User: The target is a YdhG-like domain-containing protein: MAENKTQPTSLDPNRVMAEITDGNRRFDVETLDALLRRLSGSPPVMWGPAMFGYGTYRYSYASGRQGEFFRCGFASRSRDLVVYVMSGFGGLEQELDRLGPHRTGKSCLYLKKLDAIDMAVLERILARSLAVMAERYPV
The starting minibinder is: EKKYSFDELEKFFKNNPEAPKILKALKKATGKTKLTEEEFDEFMGAIMKGILNKMTIEEVLELLEQ

The two are predicted to dock like this:
Amino acid sequence: MAENKTQPTSLDPNRVMAEITDGNRRFDVETLDALLRRLSGSPPVMWGPAMFGYGTYRYSYASGRQGEFFRCGFASRSRDLVVYVMSGFGGLEQELDRLGPHRTGKSCLYLKKLDAIDMAVLERILARSLAVMAERYPV
Amino acid sequence: EKKYSFDELEKFFKNNPEAPKILKALKKATGKTKLTEEEFDEFMGAIMKGILNKMTIEEVLELLEQ
Repeated sequence: MAENKTQPTSLDPNRVMAEITDGNRRFDVETLDALLRRLSGSPPVMWGPAMFGYGTYRYSYASGRQGEFFRCGFASRSRDLVVYVMSGFGGLEQELDRLGPHRTGKSCLYLKKLDAIDMAVLERILARSLAVMAERYPV
Repeated sequence: EKKYSFDELEKFFKNNPEAPKILKALKKATGKTKLTEEEFDEFMGAIMKGILNKMTIEEVLELLEQ
């Protein structure tokens, strides 16, 4: 039951957003959704535990088998909005300094809320990550 | 709060033929059985970065230790 990831009603991104009870968090999620739809050219798909994934790229292993993953995405977690920056943060020190309140992990950007975030800077960070990863993995 | 386990990571990567080796090494190296939301995201991100950049298992483990 819980492992059925293809159940439409439990995995519909629009319903997942609408069910966020905190209005400020829901508004921020909708803001990220609009940004990532525009940057990726794709609607969201739910991946794993409540991750909104946008776009797909495929990669090949030496065995000839293929994997896939979203090109960009985010999750609404208990304490943070988590934005996945697959390129990592090398070379982004100036952008991060101008972004507003945040924490960085290895590939995750953690934001408590968007109201003090410079969204143009966030867009540049994500656009650069998309470009870097597309150059490394054109397929 | 520990909401997840390595089972959720394994499910997330179930169709990835290289992920089981990384996951086994990560379980052994960390000794963890349950994961917080942040731990799940950090491990997921590190594994994905390792796969997408064709990193060795040792390189992925080193990334997580930083």
Where does it sit?

Advisor: Its third helix lies across the target's strands and loops, from a polar patch around target Arg77, Ser78 and Tyr110 to a hydrophobic surface around target Met51, Tyr59 and Phe69. All structures and binding changes here are computed, not measured.

User: Does F12Y enhance binding to the target?

Advisor: No, it greatly reduces predicted binding. In the binder's first helix, Phe12 rests against target Trp47, Gly48, Met51 and Phe69. Tyrosine contacts target Lys5 and Thr6 instead, perhaps because its hydroxyl suits the hydrophobic patch poorly.

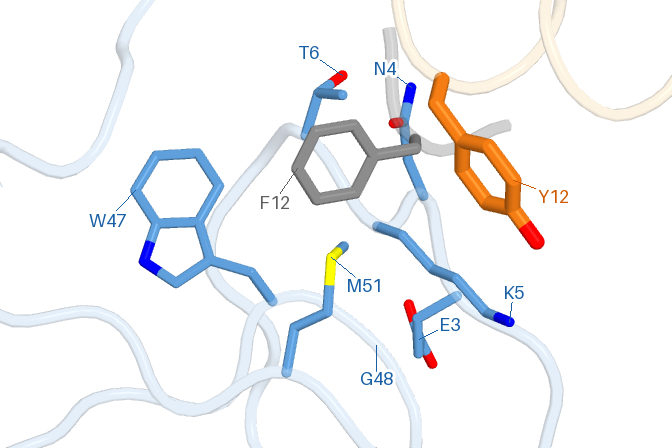
F12Y near target Lys5, Thr6, Trp47 and Met51, with the old side chain gray, the new one orange and target residues blue. Throughout, dashed lines are the polar contacts of just the one model drawn; the text goes by what most predictions agree on, which may be fewer bonds.

User: How would you categorise P17M with G45I?

Advisor: Affinity-reducing, by prediction. The binder's loop residue Pro17 touches target Tyr61 and Arg65, whereas methionine finds no lasting partner. In the third helix, Gly45 only grazes target Ser107, while isoleucine reaches target Phe69 and Tyr84. The pose changes, and neither replacement can be blamed alone.

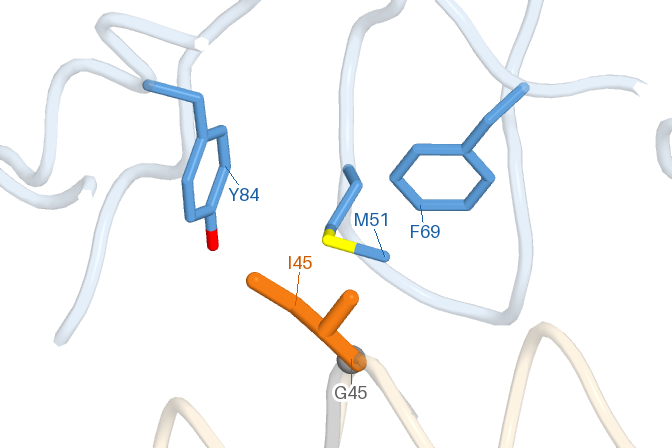
G45I near target Phe69 and Tyr84, with the old binder laid onto the new pose.

User: Relative to the parent sequence, is K54E tighter or looser?

Advisor: Looser, as modelled. The binder's loop residue Lys54 brushes target Ser60, and glutamate holds no contact. Some packing on target Met51, Tyr59 and Tyr61 also disappears, though the local contacts don't explain why.

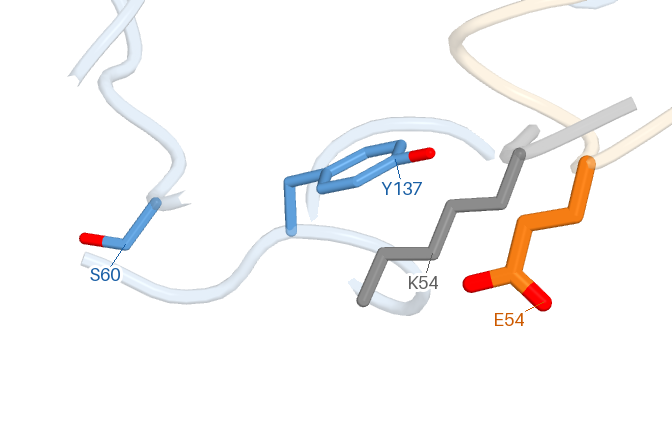
K54E beside target Ser60 and Tyr137.

User: Does E37I with E42M improve binding?

Advisor: No, predicted binding falls sharply, and the variant cannot be placed reliably. In the parent's third helix, Glu37 hydrogen-bonds to target Ser78, and Glu42 to target Tyr110 and the Lys106 backbone. Hydrophobic side chains presumably forfeit those bonds.

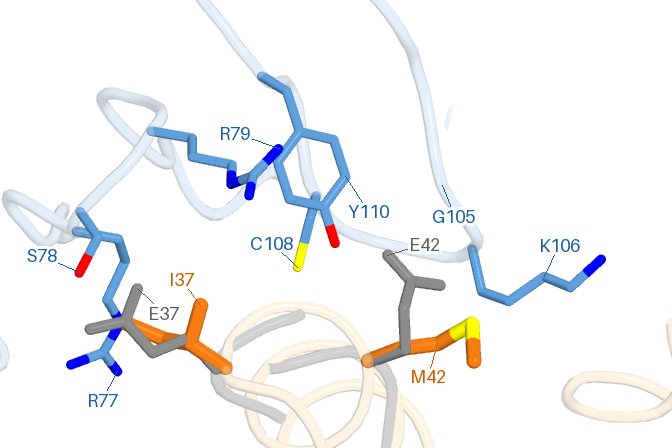
E37I and E42M laid onto the earlier pose, near target Ser78, Lys106 and Tyr110.

User: Which category does I51M fall into?

Advisor: Roughly affinity-neutral in the prediction, so it is not kept. The binder's Ile51, in the third helix, touches target Tyr59 and Tyr61. Methionine trades Tyr61 for target Phe69 and adds a backbone hydrogen bond to target Tyr137, but neighbouring contacts are lost as well as gained.

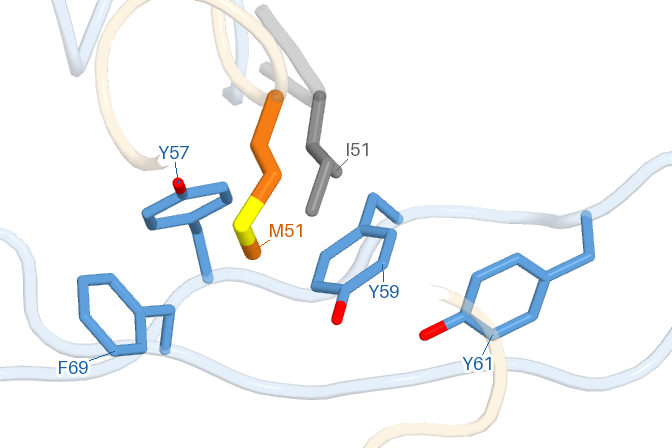
I51M among target Tyr59, Tyr61 and Phe69.

User: Is M44I with K54Y tighter or looser than the parent sequence?

Advisor: Neither; predicted affinity is similar, and the parent stays. In the third helix, Ile44 retains methionine's contacts with target Phe69 and Tyr84 and adds Met51. Binder Tyr54 hydrogen-bonds to target Arg136. However, binder Phe12 loses much of its packing, possibly cancelling the gains.

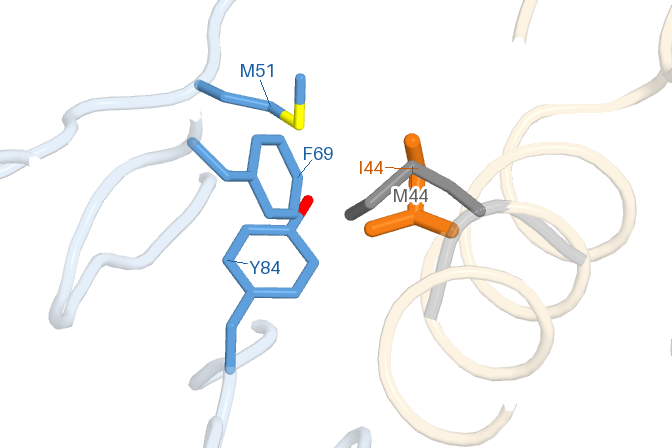
M44I beside target Met51, Phe69 and Tyr84.

User: Does K3N enhance binding?

Advisor: No, predicted binding is essentially unaltered. Lys3, on the binder's first strand, hydrogen-bonds to target Ser78. Asparagine does not, suggesting that this bond is dispensable.

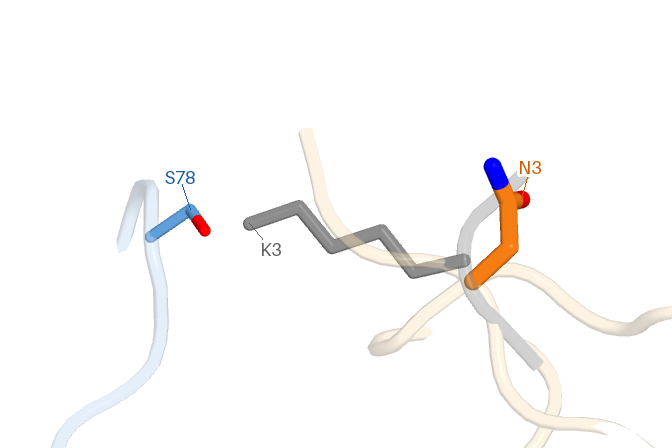
K3N beside target Ser78.

User: How would you classify E18Y with M48I?

Advisor: About neutral for computed affinity, so the starting design remains the parent. In the second helix, Glu18 touches target Tyr61, while tyrosine makes no stable contact. In the third, Met48 touches target Tyr59, Phe69 and Met86, while isoleucine retains only Phe69.

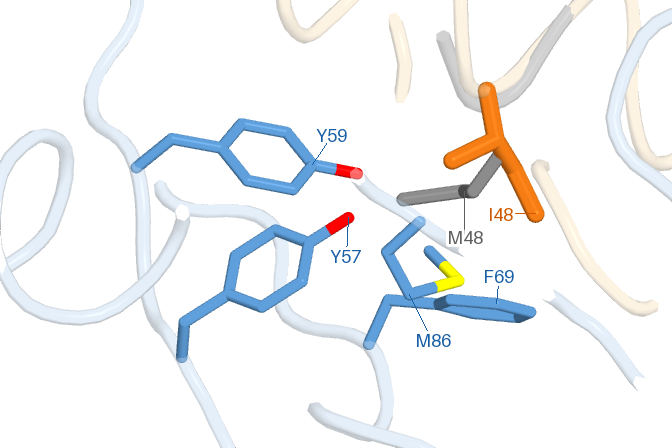
M48I near target Tyr59, Phe69 and Met86.

User: Is F12L a tighter or a looser binder?

Advisor: Tighter, by prediction, and it becomes the parent sequence. Leucine keeps target Met51 and Phe69 but releases Trp47 and Gly48, and binder Phe13 now reaches target Phe69. A smaller hydrophobic side chain may let its neighbour settle in.

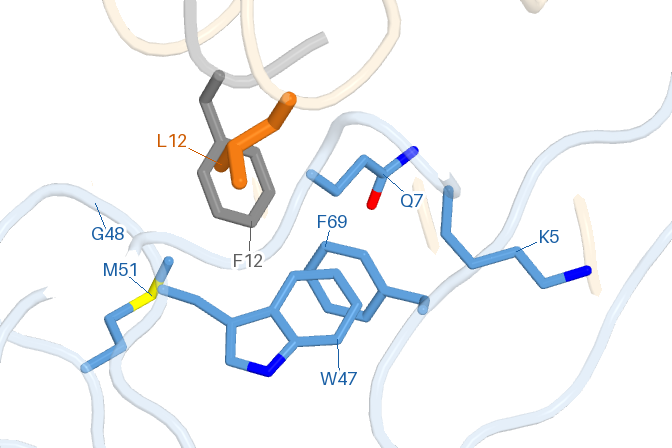
F12L among target Trp47, Gly48, Met51 and Phe69.

User: Does M48I alone strengthen this parent's binding?

Advisor: No, expected binding is about the same, so methionine stays. Both side chains lie against target Phe69 and Met86, which seem to accept either hydrophobic shape.

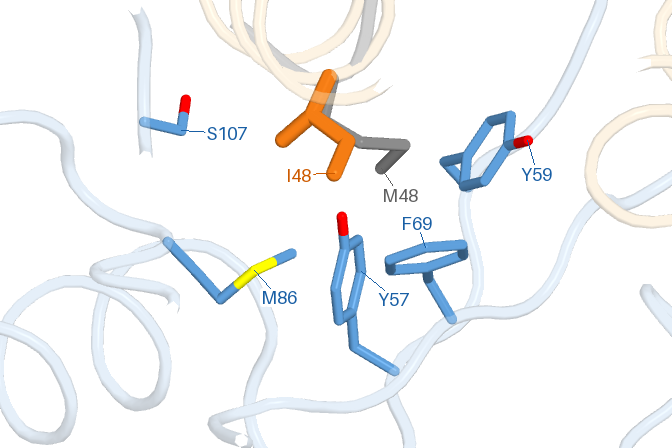
M48I beside target Phe69 and Met86.

User: How does Y4N rate?

Advisor: Affinity-reducing, as computed. Tyr4, on the binder's first strand, rests on target Pro49 and hydrogen-bonds to target Arg77. Asparagine only skims Arg77 and is probably too short for either job.

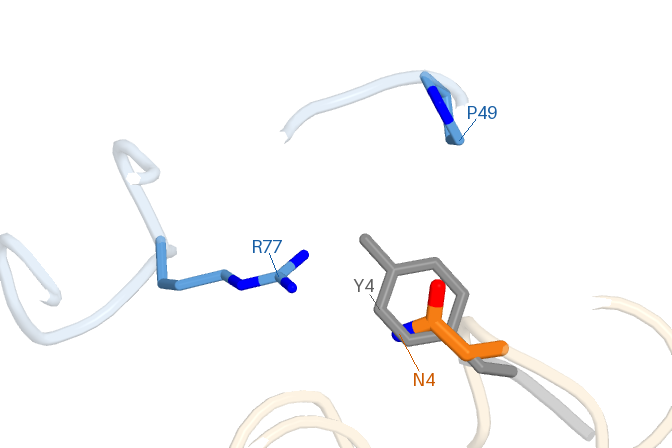
Y4N near target Pro49 and Arg77.

User: Is E37H tighter or looser than the parent sequence?

Advisor: Far looser in the prediction, with no dependable pose. Binder Glu37 lies against target Arg77 and hydrogen-bonds to both the side chain and backbone of target Ser78. Histidine probably cannot reproduce a carboxylate's geometry or its attraction to arginine.

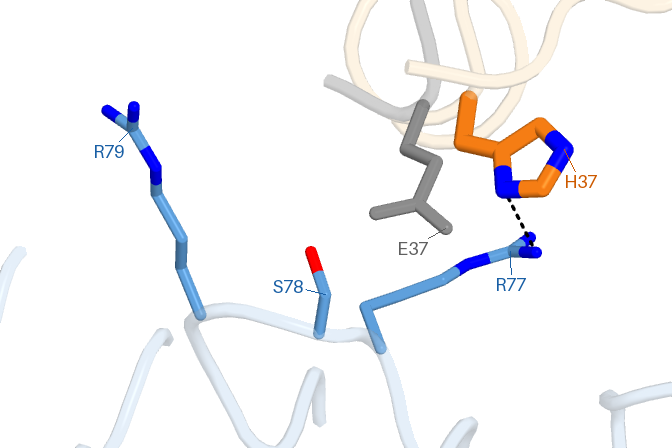
E37H beside target Arg77, Ser78 and Arg79.

User: Does E42N enhance binding?

Advisor: No, it reduces modelled binding. Asparagine preserves the hydrogen bond to the target's Lys106 backbone, but loses the bond to target Tyr110 and the packing against Gly105 and Tyr110. Glutamate's reach or charge seems to matter.

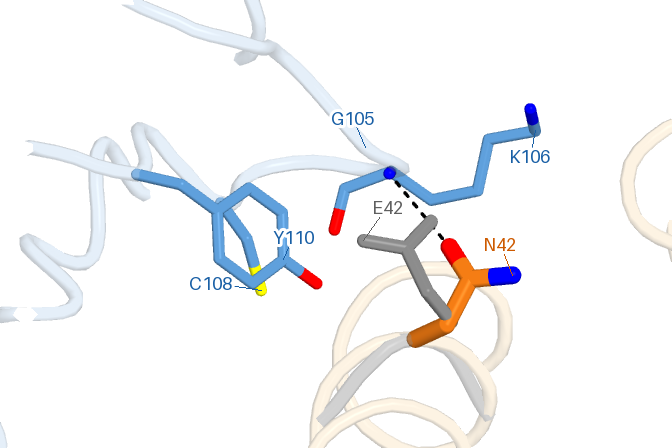
E42N near target Gly105, Lys106 and Tyr110.

User: How would you categorise N16R with A19I?

Advisor: Affinity-enhancing, by prediction, and both replacements enter the parent sequence. The binder's loop residue Asn16 hydrogen-bonds to target Tyr61, whereas arginine lies against target Trp47. In the second helix, Ala19 has no regular partner, while isoleucine reaches target Phe69. The pose shifts, moving binder Leu12 onto target Gly48 and Pro49. Aromatic rings can suit both arginine and isoleucine, but this round cannot divide the credit.

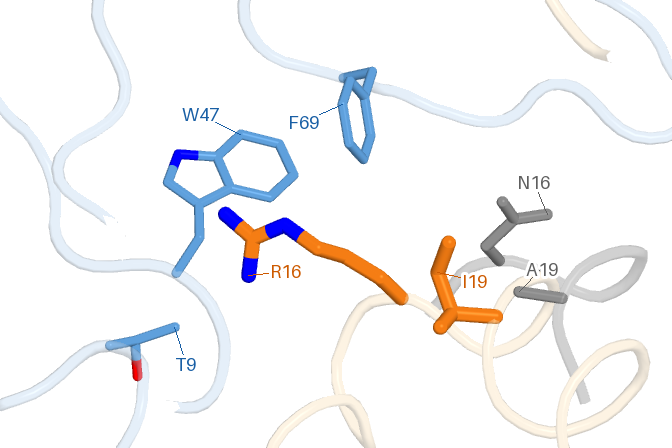
N16R and A19I near target Trp47 and Phe69, with the old binder laid onto the new pose.

User: Against that parent, is E18F tighter or looser?

Advisor: Tighter, as modelled, and it is carried forward. Binder Glu18 touches target Tyr61, while phenylalanine also reaches Tyr59, plausibly a better match for these aromatic rings. Tyrosine makes no such contact in the earlier round, but that involves a different parent and a second replacement.

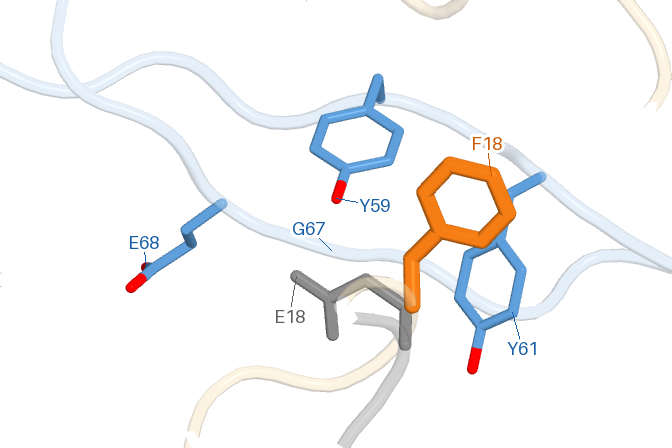
E18F beside target Tyr59 and Tyr61.

User: Does L52R improve binding?

Advisor: No, it weakens predicted binding. Leu52, in the binder's third helix, sits against target Ser87 and Arg136. Arginine adds hydrogen bonds to target Ser107 and the backbones of Met86, Ser87 and Lys106, but binder Leu63 loses its hold on target Lys106. That loss, or the cost of partly burying a charge, may outweigh the new bonds.

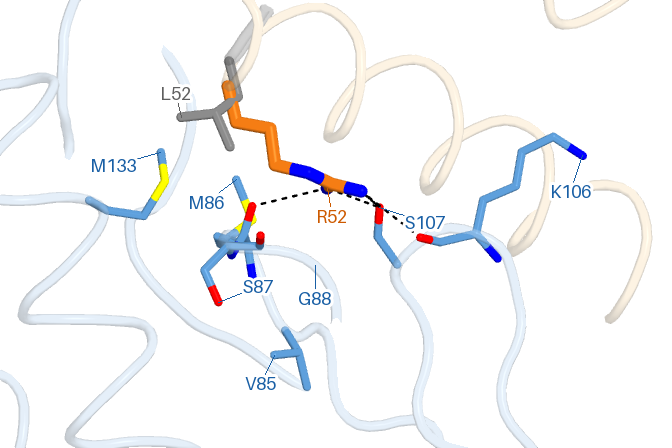
L52R among target Met86, Ser87, Lys106 and Ser107.

User: Which category fits L12I with E37H?

Advisor: Strongly affinity-reducing, by prediction. The parent's Leu12 touches target Gly48 and Pro49, and its Glu37 bonds to target Ser78, but the variant's placement is too uncertain to assign contacts. E37H is the likely cause, given its earlier effect alone; L12I remains untested by itself.

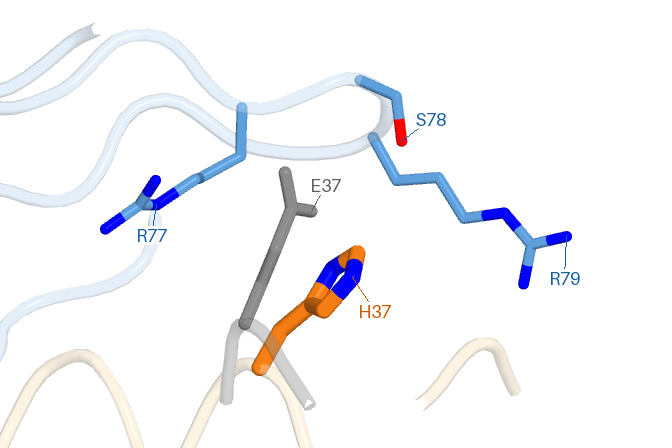
E37H near target Arg77, Ser78 and Arg79.

User: Which design comes out best overall?

Advisor: The one carrying F12L, N16R, E18F and A19I, with a confidently modelled interface and far better predicted binding than the start: EKKYSFDELEKLFKNRPFIPKILKALKKATGKTKLTEEEFDEFMGAIMKGILNKMTIEEVLELLEQ

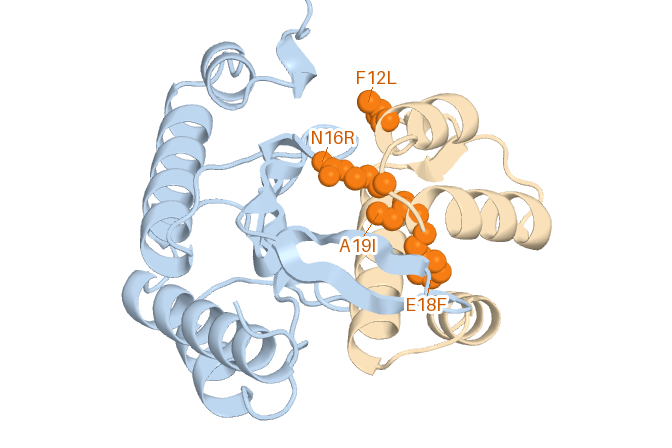
The whole final complex, with the target pale blue, the binder pale orange and side chains that differ from the start as orange spheres.

User: What does this target want from a binder?

Advisor: At the polar patch, the predictions favor binder Glu37 against target Arg77 and Ser78, Glu42 against target Lys106 and Tyr110, and Tyr4 spanning target Pro49 and Arg77. Binder Glu38 and Asp41 add salt bridges to target Arg103 and Arg77, though neither is tested.

On the hydrophobic side, they favor leucine at binder position 12, phenylalanine at 18 against target Tyr59 and Tyr61, and Arg16 together with Ile19 against target Trp47 and Phe69. Binder positions 44, 48 and 51 appear to tolerate either methionine or isoleucine.

They argue against the replacements tried at binder Glu37 and Glu42, and against asparagine at 4, tyrosine at 12, arginine at 52, glutamate at 54, and Met17 paired with Ile45.